# Fitting a minibinder to a Kurthia DUF4352 protein

A surface that mixes acidic, basic and aromatic side chains poses a problem of placement: a binder must bring an opposite charge to each charged patch while covering the rings between them. The site considered here, on a DUF4352 domain-containing protein from Kurthia, is such a surface, and its partner is a 79-residue minibinder. All structures and outcomes below are computed, not measured, and real binding may differ.

Target sequence: MKKAFYTLPITVLLLLTACSQTSVEKVSGEERSSSTKTDEAYQLGDTLKIDDVIVKITEAKQTDPIQFTKSKKGKIVTIDVDVRNNSKDSIFIDRHDFALVSKGEKAVGYHGYEELPLSEELNRGEQADGKLYFDVKPASSYKLVYKPNFTADQTEIHFDIPAPTSTASSE

Starting binder: MVRVLRFRKQESLGFYVIKIQISKELAEKLEKKGYEVFDDPEEGYIIFIKVANPEIAMKMKAYSNDSKELTEILEELLL

This is the structural model for those sequences.
């Protein structure tokens, strides 16, 4: 009795999984490690190397909504991101790669500021900074979830974001 | 409307990253399948996909503004 099924599926899966693994390394922050456990969150201000792409979440602030576009959930959080592409490839970095979560509830995007949210194509060696805008319920802290689109696998990176304070205004 | 917004080959990794505006109808089908779809006030409904097959990726690039053809490709690929 011959079973042809044994010869085909395993080879294809092995080639796909064996060729690509994403490396995430904290290269600046409170402690330096050769690897970080996957269930540990990074912190605001940490600099990460994701493969050959350098990402830093530099600041989180509460910002005022513009006239006639109010917050739907109560608070606007604006996050500053720096990215440098030290890889050989051009990459996208896009506001949709990021989500802000509190108590299992995902923020919606806030739009209407003159400065558009982060949406860049970075060639090798290029860098950009940009902003993310989130409409959220007030909370003591948030989790920023980053899913880079330039990695081979389903990379998901978490940052703990302490509740930001207002930068410039009174209520 | 269905159209390609961004198209990039990751040369070192051998896949393509494609940002696509999709119709509301296609967005609903994809959400039911568990895909993450974004509702953007300026760009409409958005999906990001990684495509390893270069024949499929090049076809999507060639039809980047052809809503009917892209819809058919996405339905076959993802649904």

The starting binder meets the target with three strands and their loops. Its Arg8 and Lys19 pair with target Glu121 and Asp94, while its Glu36, Asp40 and Glu43 meet basic residues. Binder Val17 rests on target Phe92, and binder Phe38 and Phe48 lie against target His96. Each design mutates the current lead, meaning the best binder so far, and is compared with it.

1. Bearing p.Arg8Lys and p.Pro41His, the binder is predicted to bind the target more strongly. On the first strand, Lys8 keeps the arginine's salt bridge to target Glu121 and its contact with Ser90 and Phe92. In a binder loop, His41 touches target His111 as the proline does. These contacts do not explain the gain, and neither mutation can be credited alone. Both are carried forward.

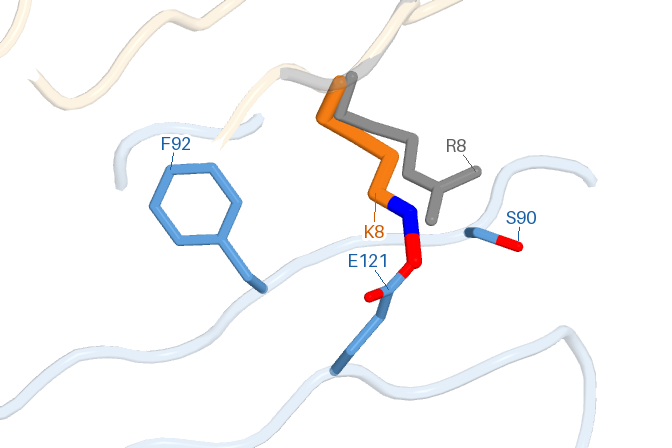
Mutation p.Arg8Lys, with the old side chain in gray, the new one in orange, and target Ser90, Phe92 and Glu121 in blue. In every panel, a dashed line is a polar contact in that particular model; only those that persist from model to model count as bonds in the text.

2. With p.Leu78His, predicted binding deteriorates relative to the current lead. Neither residue makes lasting contact with the target from this position in the binder's third helix. Elsewhere, binder Arg6 gains a hydrogen bond to the backbone of target Glu120, so the interface offers no clear reason for the decline. Leu78 stays.

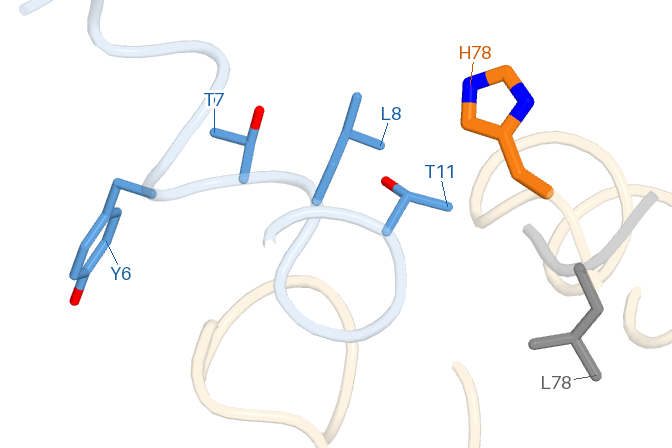
Mutation p.Leu78His, shown with target Tyr6, Thr7, Leu8 and Thr11.

3. As for p.Phe38Leu, the binder ends up binding far worse in the prediction. This loop position still touches target His96, but binder Val17 loses contact with target Phe92, while binder Lys50 adds a hydrogen bond to target Thr151. A flat aromatic ring may fit against the histidine better than a branched aliphatic chain does. Phe38 is retained.

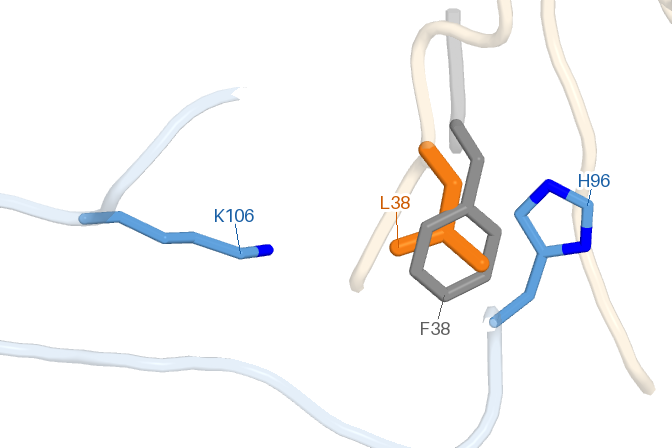
Mutation p.Phe38Leu, shown with target His96 and Lys106.

4. Variant p.Glu11Gly has a higher computed affinity than the current lead. The glutamate, in the loop after the first strand, hydrogen-bonds through its backbone to target Asp89, whereas the glycine only grazes that residue. Binder Lys8 gains a hydrogen bond to target Ser90. Removing a negative charge near an aspartate may ease repulsion, and glycine may also let the loop settle more comfortably. Gly11 joins the lead.

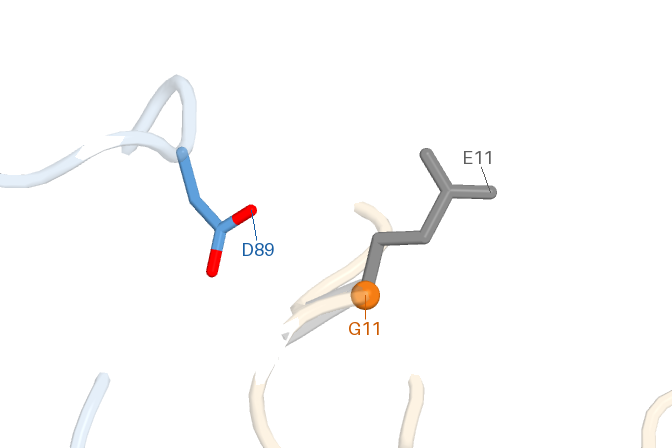
Mutation p.Glu11Gly, shown with target Asp89.

5. Relative to the current lead, p.Lys8Tyr and p.Lys50Arg together weaken the modelled association. Tyr8 still lies along target Ser90, Ile91 and Phe92 but cannot form the salt bridge to Glu121. On the third strand, Arg50 keeps a hydrogen bond to the backbone of target Thr151 but lets go of Asn149 and Asp153. The binder shifts, and its Phe15 leaves target Thr151 and Ala152. Either mutation could be responsible, and neither is kept.

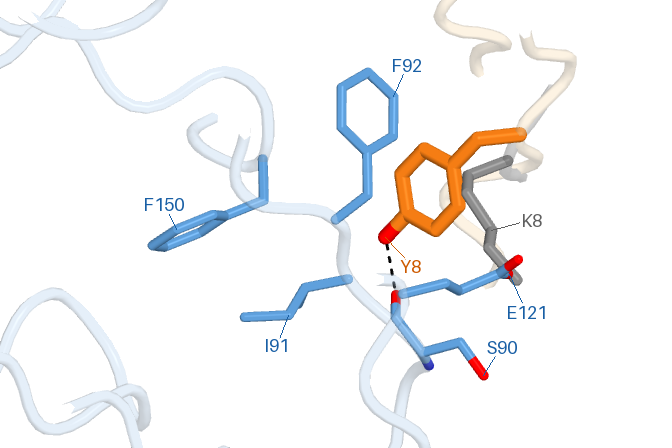
Mutation p.Lys8Tyr, shown with target Ser90, Ile91, Phe92, Glu121 and Phe150.

6. Incorporating p.Phe48Lys is expected to reduce affinity. The third-strand phenylalanine covers target Phe92, Asp94 and His96. Lysine instead forms a salt bridge with target Asp97 and hydrogen bonds to Asn149 and the Lys147 backbone. The binder moves, drawing its Arg6 and Lys8 out of close packing with target Glu121. The new polar contacts apparently do not repay the loss of the ring and the original seating, so Phe48 stays.

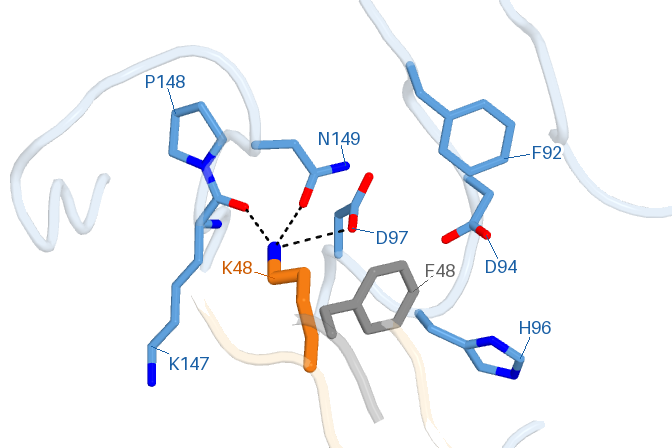
Mutation p.Phe48Lys, shown with target Phe92, Asp94, His96, Asp97, Lys147 and Asn149.

7. Bearing p.Arg3Lys and p.Lys8Arg, the binder is predicted to bind much less strongly. Position 3, early in the first strand, has no stable target contact with either residue. Arg8 keeps the salt bridge to target Glu121 but loses the lysine's contacts with Ser90 and Ile91, and binder Arg6 no longer lies against Glu121. A poorer fit at position 8 is plausible, though the two mutations cannot be separated. Both are dropped.

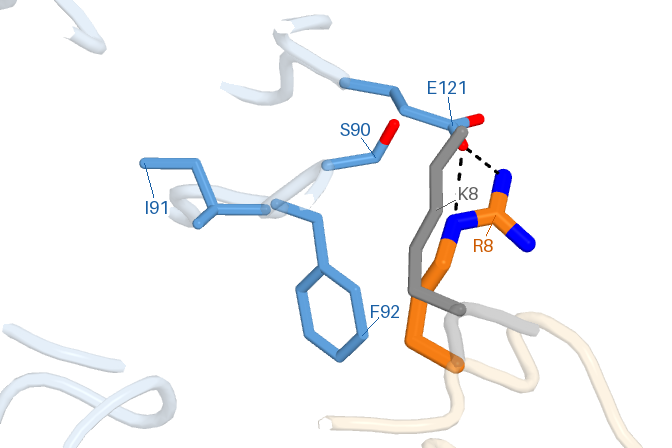
Mutation p.Lys8Arg, shown with target Ser90, Ile91, Phe92 and Glu121.

8. With p.Gln10Arg, predicted binding improves. In the current lead, this first-strand glutamine simply leans on target Phe150. Arginine keeps that contact, extends along target Ile91, forms a salt bridge with Asp89, and hydrogen-bonds to Ser87 and the Phe150 backbone. Binder Phe15 also reaches Phe150, although binder Lys8 loses its hydrogen bond to target Ser90. A long chain with a positive tip seems well suited to a spot where nonpolar residues border an acid. Arg10 is carried forward.

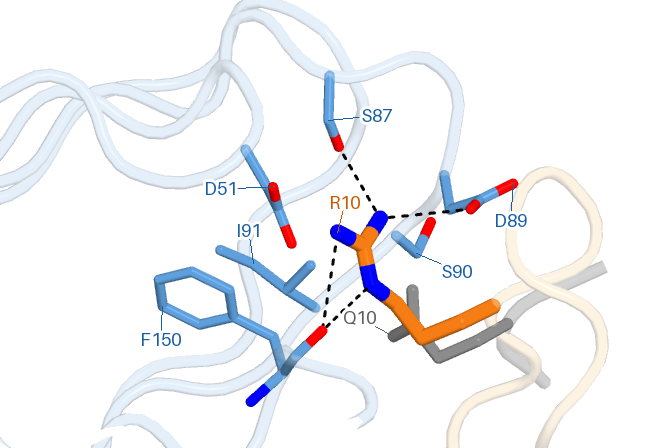
Mutation p.Gln10Arg, shown with target Asp51, Ser87, Asp89, Ser90, Ile91 and Phe150.

9. As for p.Val17Glu, the binder ends up with far worse predicted binding. The second-strand valine nestles against target Phe92 and Asn149. With glutamate, the binder cannot be placed reliably, so no new contacts can be described. The likely cost is burying a carboxylate, which prefers water, against a nonpolar ring. Val17 remains.

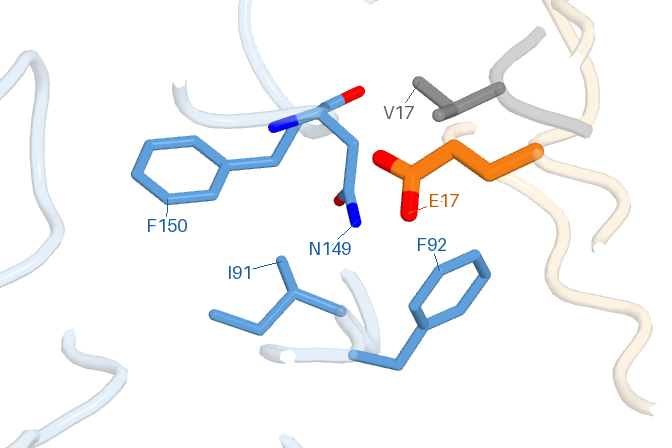
Mutation p.Val17Glu, shown with target Ile91, Phe92, Asn149 and Phe150.

10. Variant p.Lys19Arg has a much lower computed affinity than the current lead. From the second strand, lysine touches target Phe92 and pairs with Asp94. Arginine leaves Phe92 and pairs with target Asp97 instead. The binder repositions, gaining contacts with target Lys106 and Lys147 while its Arg6 loses hold of target Ser119 and Glu121. Preserving charge seems insufficient when the larger group finds a different partner. Lys19 stays.

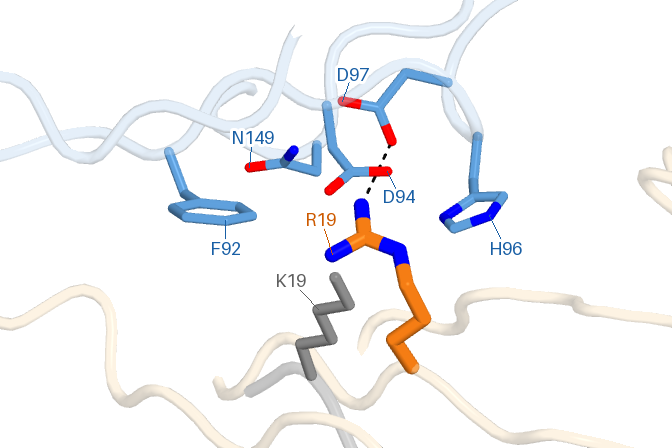
Mutation p.Lys19Arg, shown with target Phe92, Asp94, His96, Asp97 and Asn149.

11. Relative to the current lead, p.Lys8Arg with p.Tyr35Trp weakens the modelled association. Arg8 meets the same target residues as lysine, including its salt-bridge partner Glu121, and loop position 35 makes no persistent contact before or after. The contacts leave the result unexplained. It agrees with designs 1 and 7 in suggesting a preference for Lys8, but each comparison includes another mutation. The lead is unchanged.

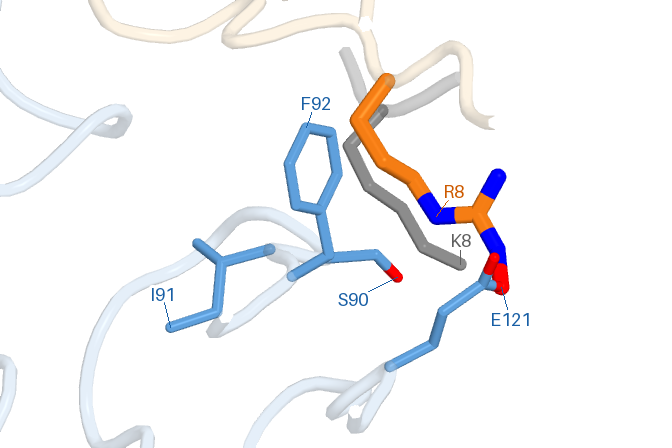
Mutation p.Lys8Arg, shown with target Ser90, Ile91, Phe92 and Glu121.

12. Incorporating p.Arg6Tyr is expected to reduce affinity sharply. On the first strand, arginine lies against target Phe92, hydrogen-bonds to Ser119 and forms a salt bridge with Glu121. Tyrosine keeps only the Phe92 contact. Binder Lys8, Phe15 and Val17 also lose touch with target Ile91, Phe150 and Phe92, respectively, which suggests that the arginine's polar contacts help seat the whole sheet. Arg6 is retained.

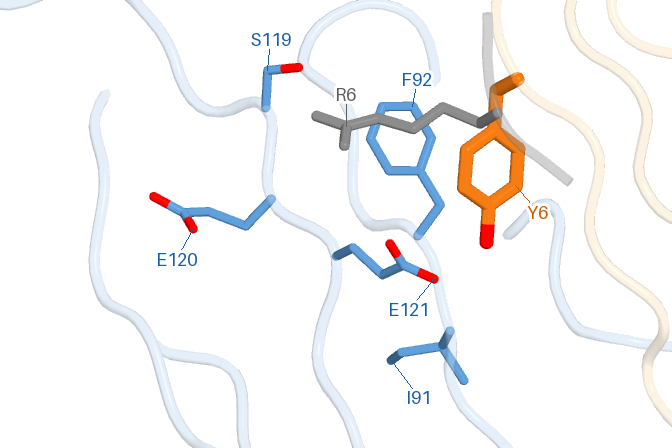
Mutation p.Arg6Tyr, shown with target Ile91, Phe92, Ser119, Glu120 and Glu121.

13. Bearing p.Glu36Asp, the binder is predicted to bind less strongly. The loop glutamate pairs with target Lys106 and Lys147, whereas aspartate reaches only Lys147. Binder Lys19 also loses its close packing against target Asp94. Being one methylene shorter, aspartate probably cannot span the gap between the target lysines. Glu36 stays.

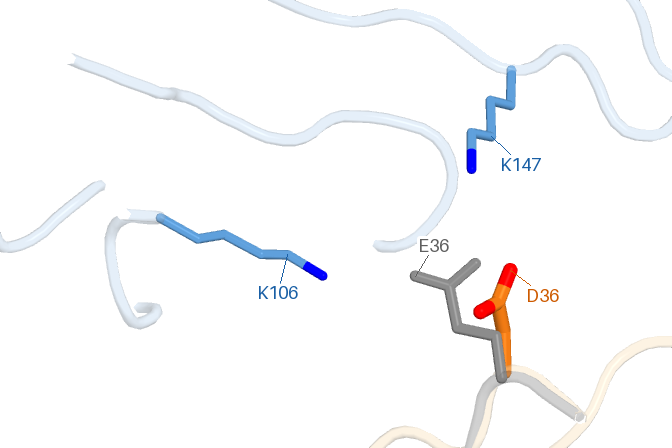
Mutation p.Glu36Asp, shown with target Lys106 and Lys147.

14. With p.Phe38Tyr, predicted binding deteriorates. Tyrosine stays against target His96 and adds a hydrogen bond to its backbone, so the contacts alone do not account for the loss. The new bond may not repay the cost of taking the hydroxyl out of water. The penalty is smaller than with leucine, consistent with a benefit from the ring. Phe38 remains.

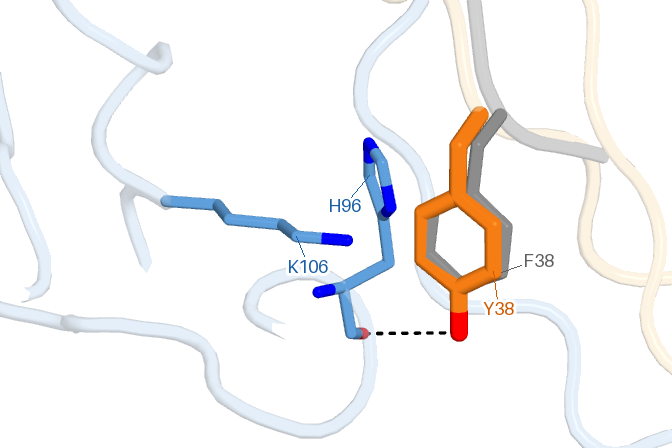
Mutation p.Phe38Tyr, shown with target His96 and Lys106.

15. As for p.Glu43Asp, the binder ends up binding worse in the model. The loop glutamate forms a salt bridge with target Arg95 despite lying near the similarly charged Asp94. Aspartate holds no lasting contact with either. Losing the salt bridge presumably outweighs any relief from repulsion, and Glu43 is kept.

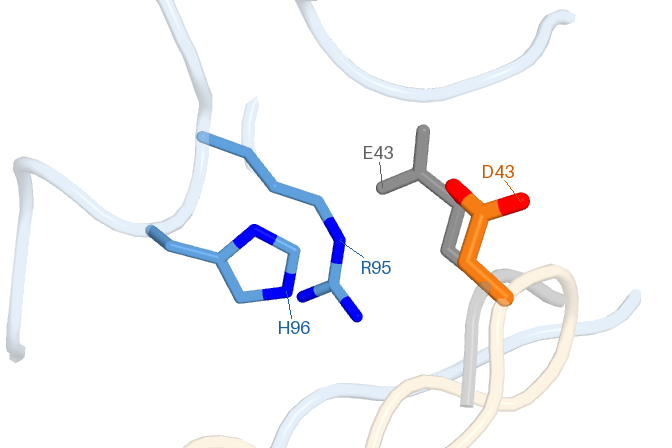
Mutation p.Glu43Asp, shown with target Arg95 and His96.

16. Variant p.Phe38Met has a far lower computed affinity than the current lead. Methionine still touches target His96, and binder Lys50 gains a hydrogen bond to the backbone of target Pro148. As with leucine, a nonpolar side chain without a ring fares much worse, which suggests that shape matters here as well as hydrophobicity. The mutation is discarded.

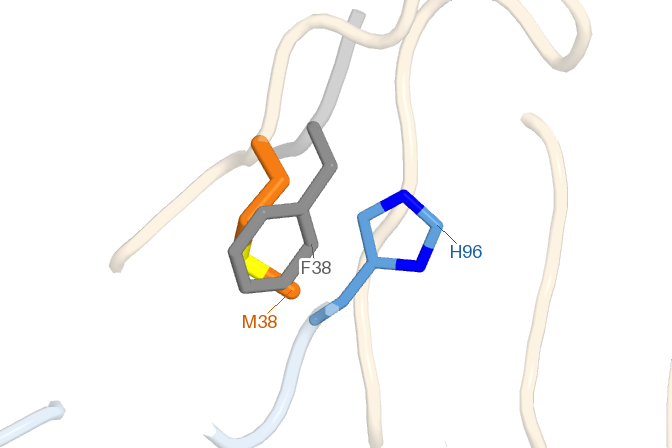
Mutation p.Phe38Met, shown with target His96.

The best binder overall is design 8, carrying p.Arg8Lys, p.Gln10Arg, p.Glu11Gly and p.Pro41His. It is predicted to bind far better than the starting binder, and its interface is modelled with confidence.

Final binder: MVRVLRFKKRGSLGFYVIKIQISKELAEKLEKKGYEVFDDHEEGYIIFIKVANPEIAMKMKAYSNDSKELTEILEELLL

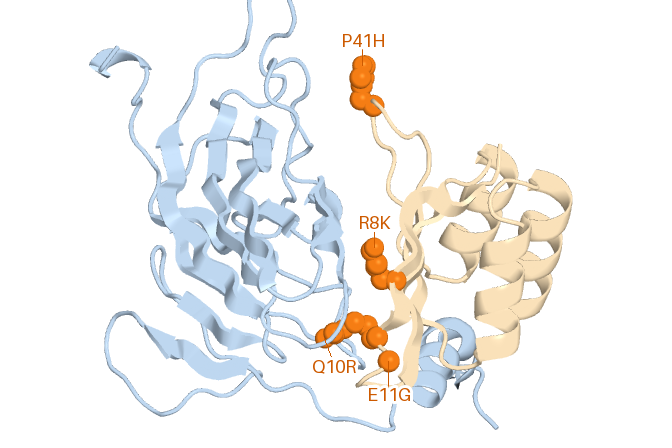
The final complex, with the target in pale blue, the binder in pale orange, and side chains that differ from the start as orange spheres.

For this target, the predictions favor a binder sheet with long, positive side chains: Arg6 and Lys8 facing target Glu121, Arg10 reaching target Asp89 and Phe150, and Lys19 paired with target Asp94. Lysine is preferred to arginine at position 19 and possibly at position 8, which is never changed alone. Beside target Asp89, glycine is favored over glutamate at binder position 11.

Over target Phe92 and His96, the predictions favor nonpolar cover from binder Val17, Phe38 and Phe48, with an unsubstituted aromatic ring at position 38. The target's basic residues call for the reach of glutamate, with binder Glu36 meeting Lys106 and Lys147 and binder Glu43 meeting Arg95. The changes to avoid are charging positions 17 or 48, replacing the ring at 38, shortening those glutamates, and giving up the polar contacts of Arg6, even when new salt bridges appear elsewhere.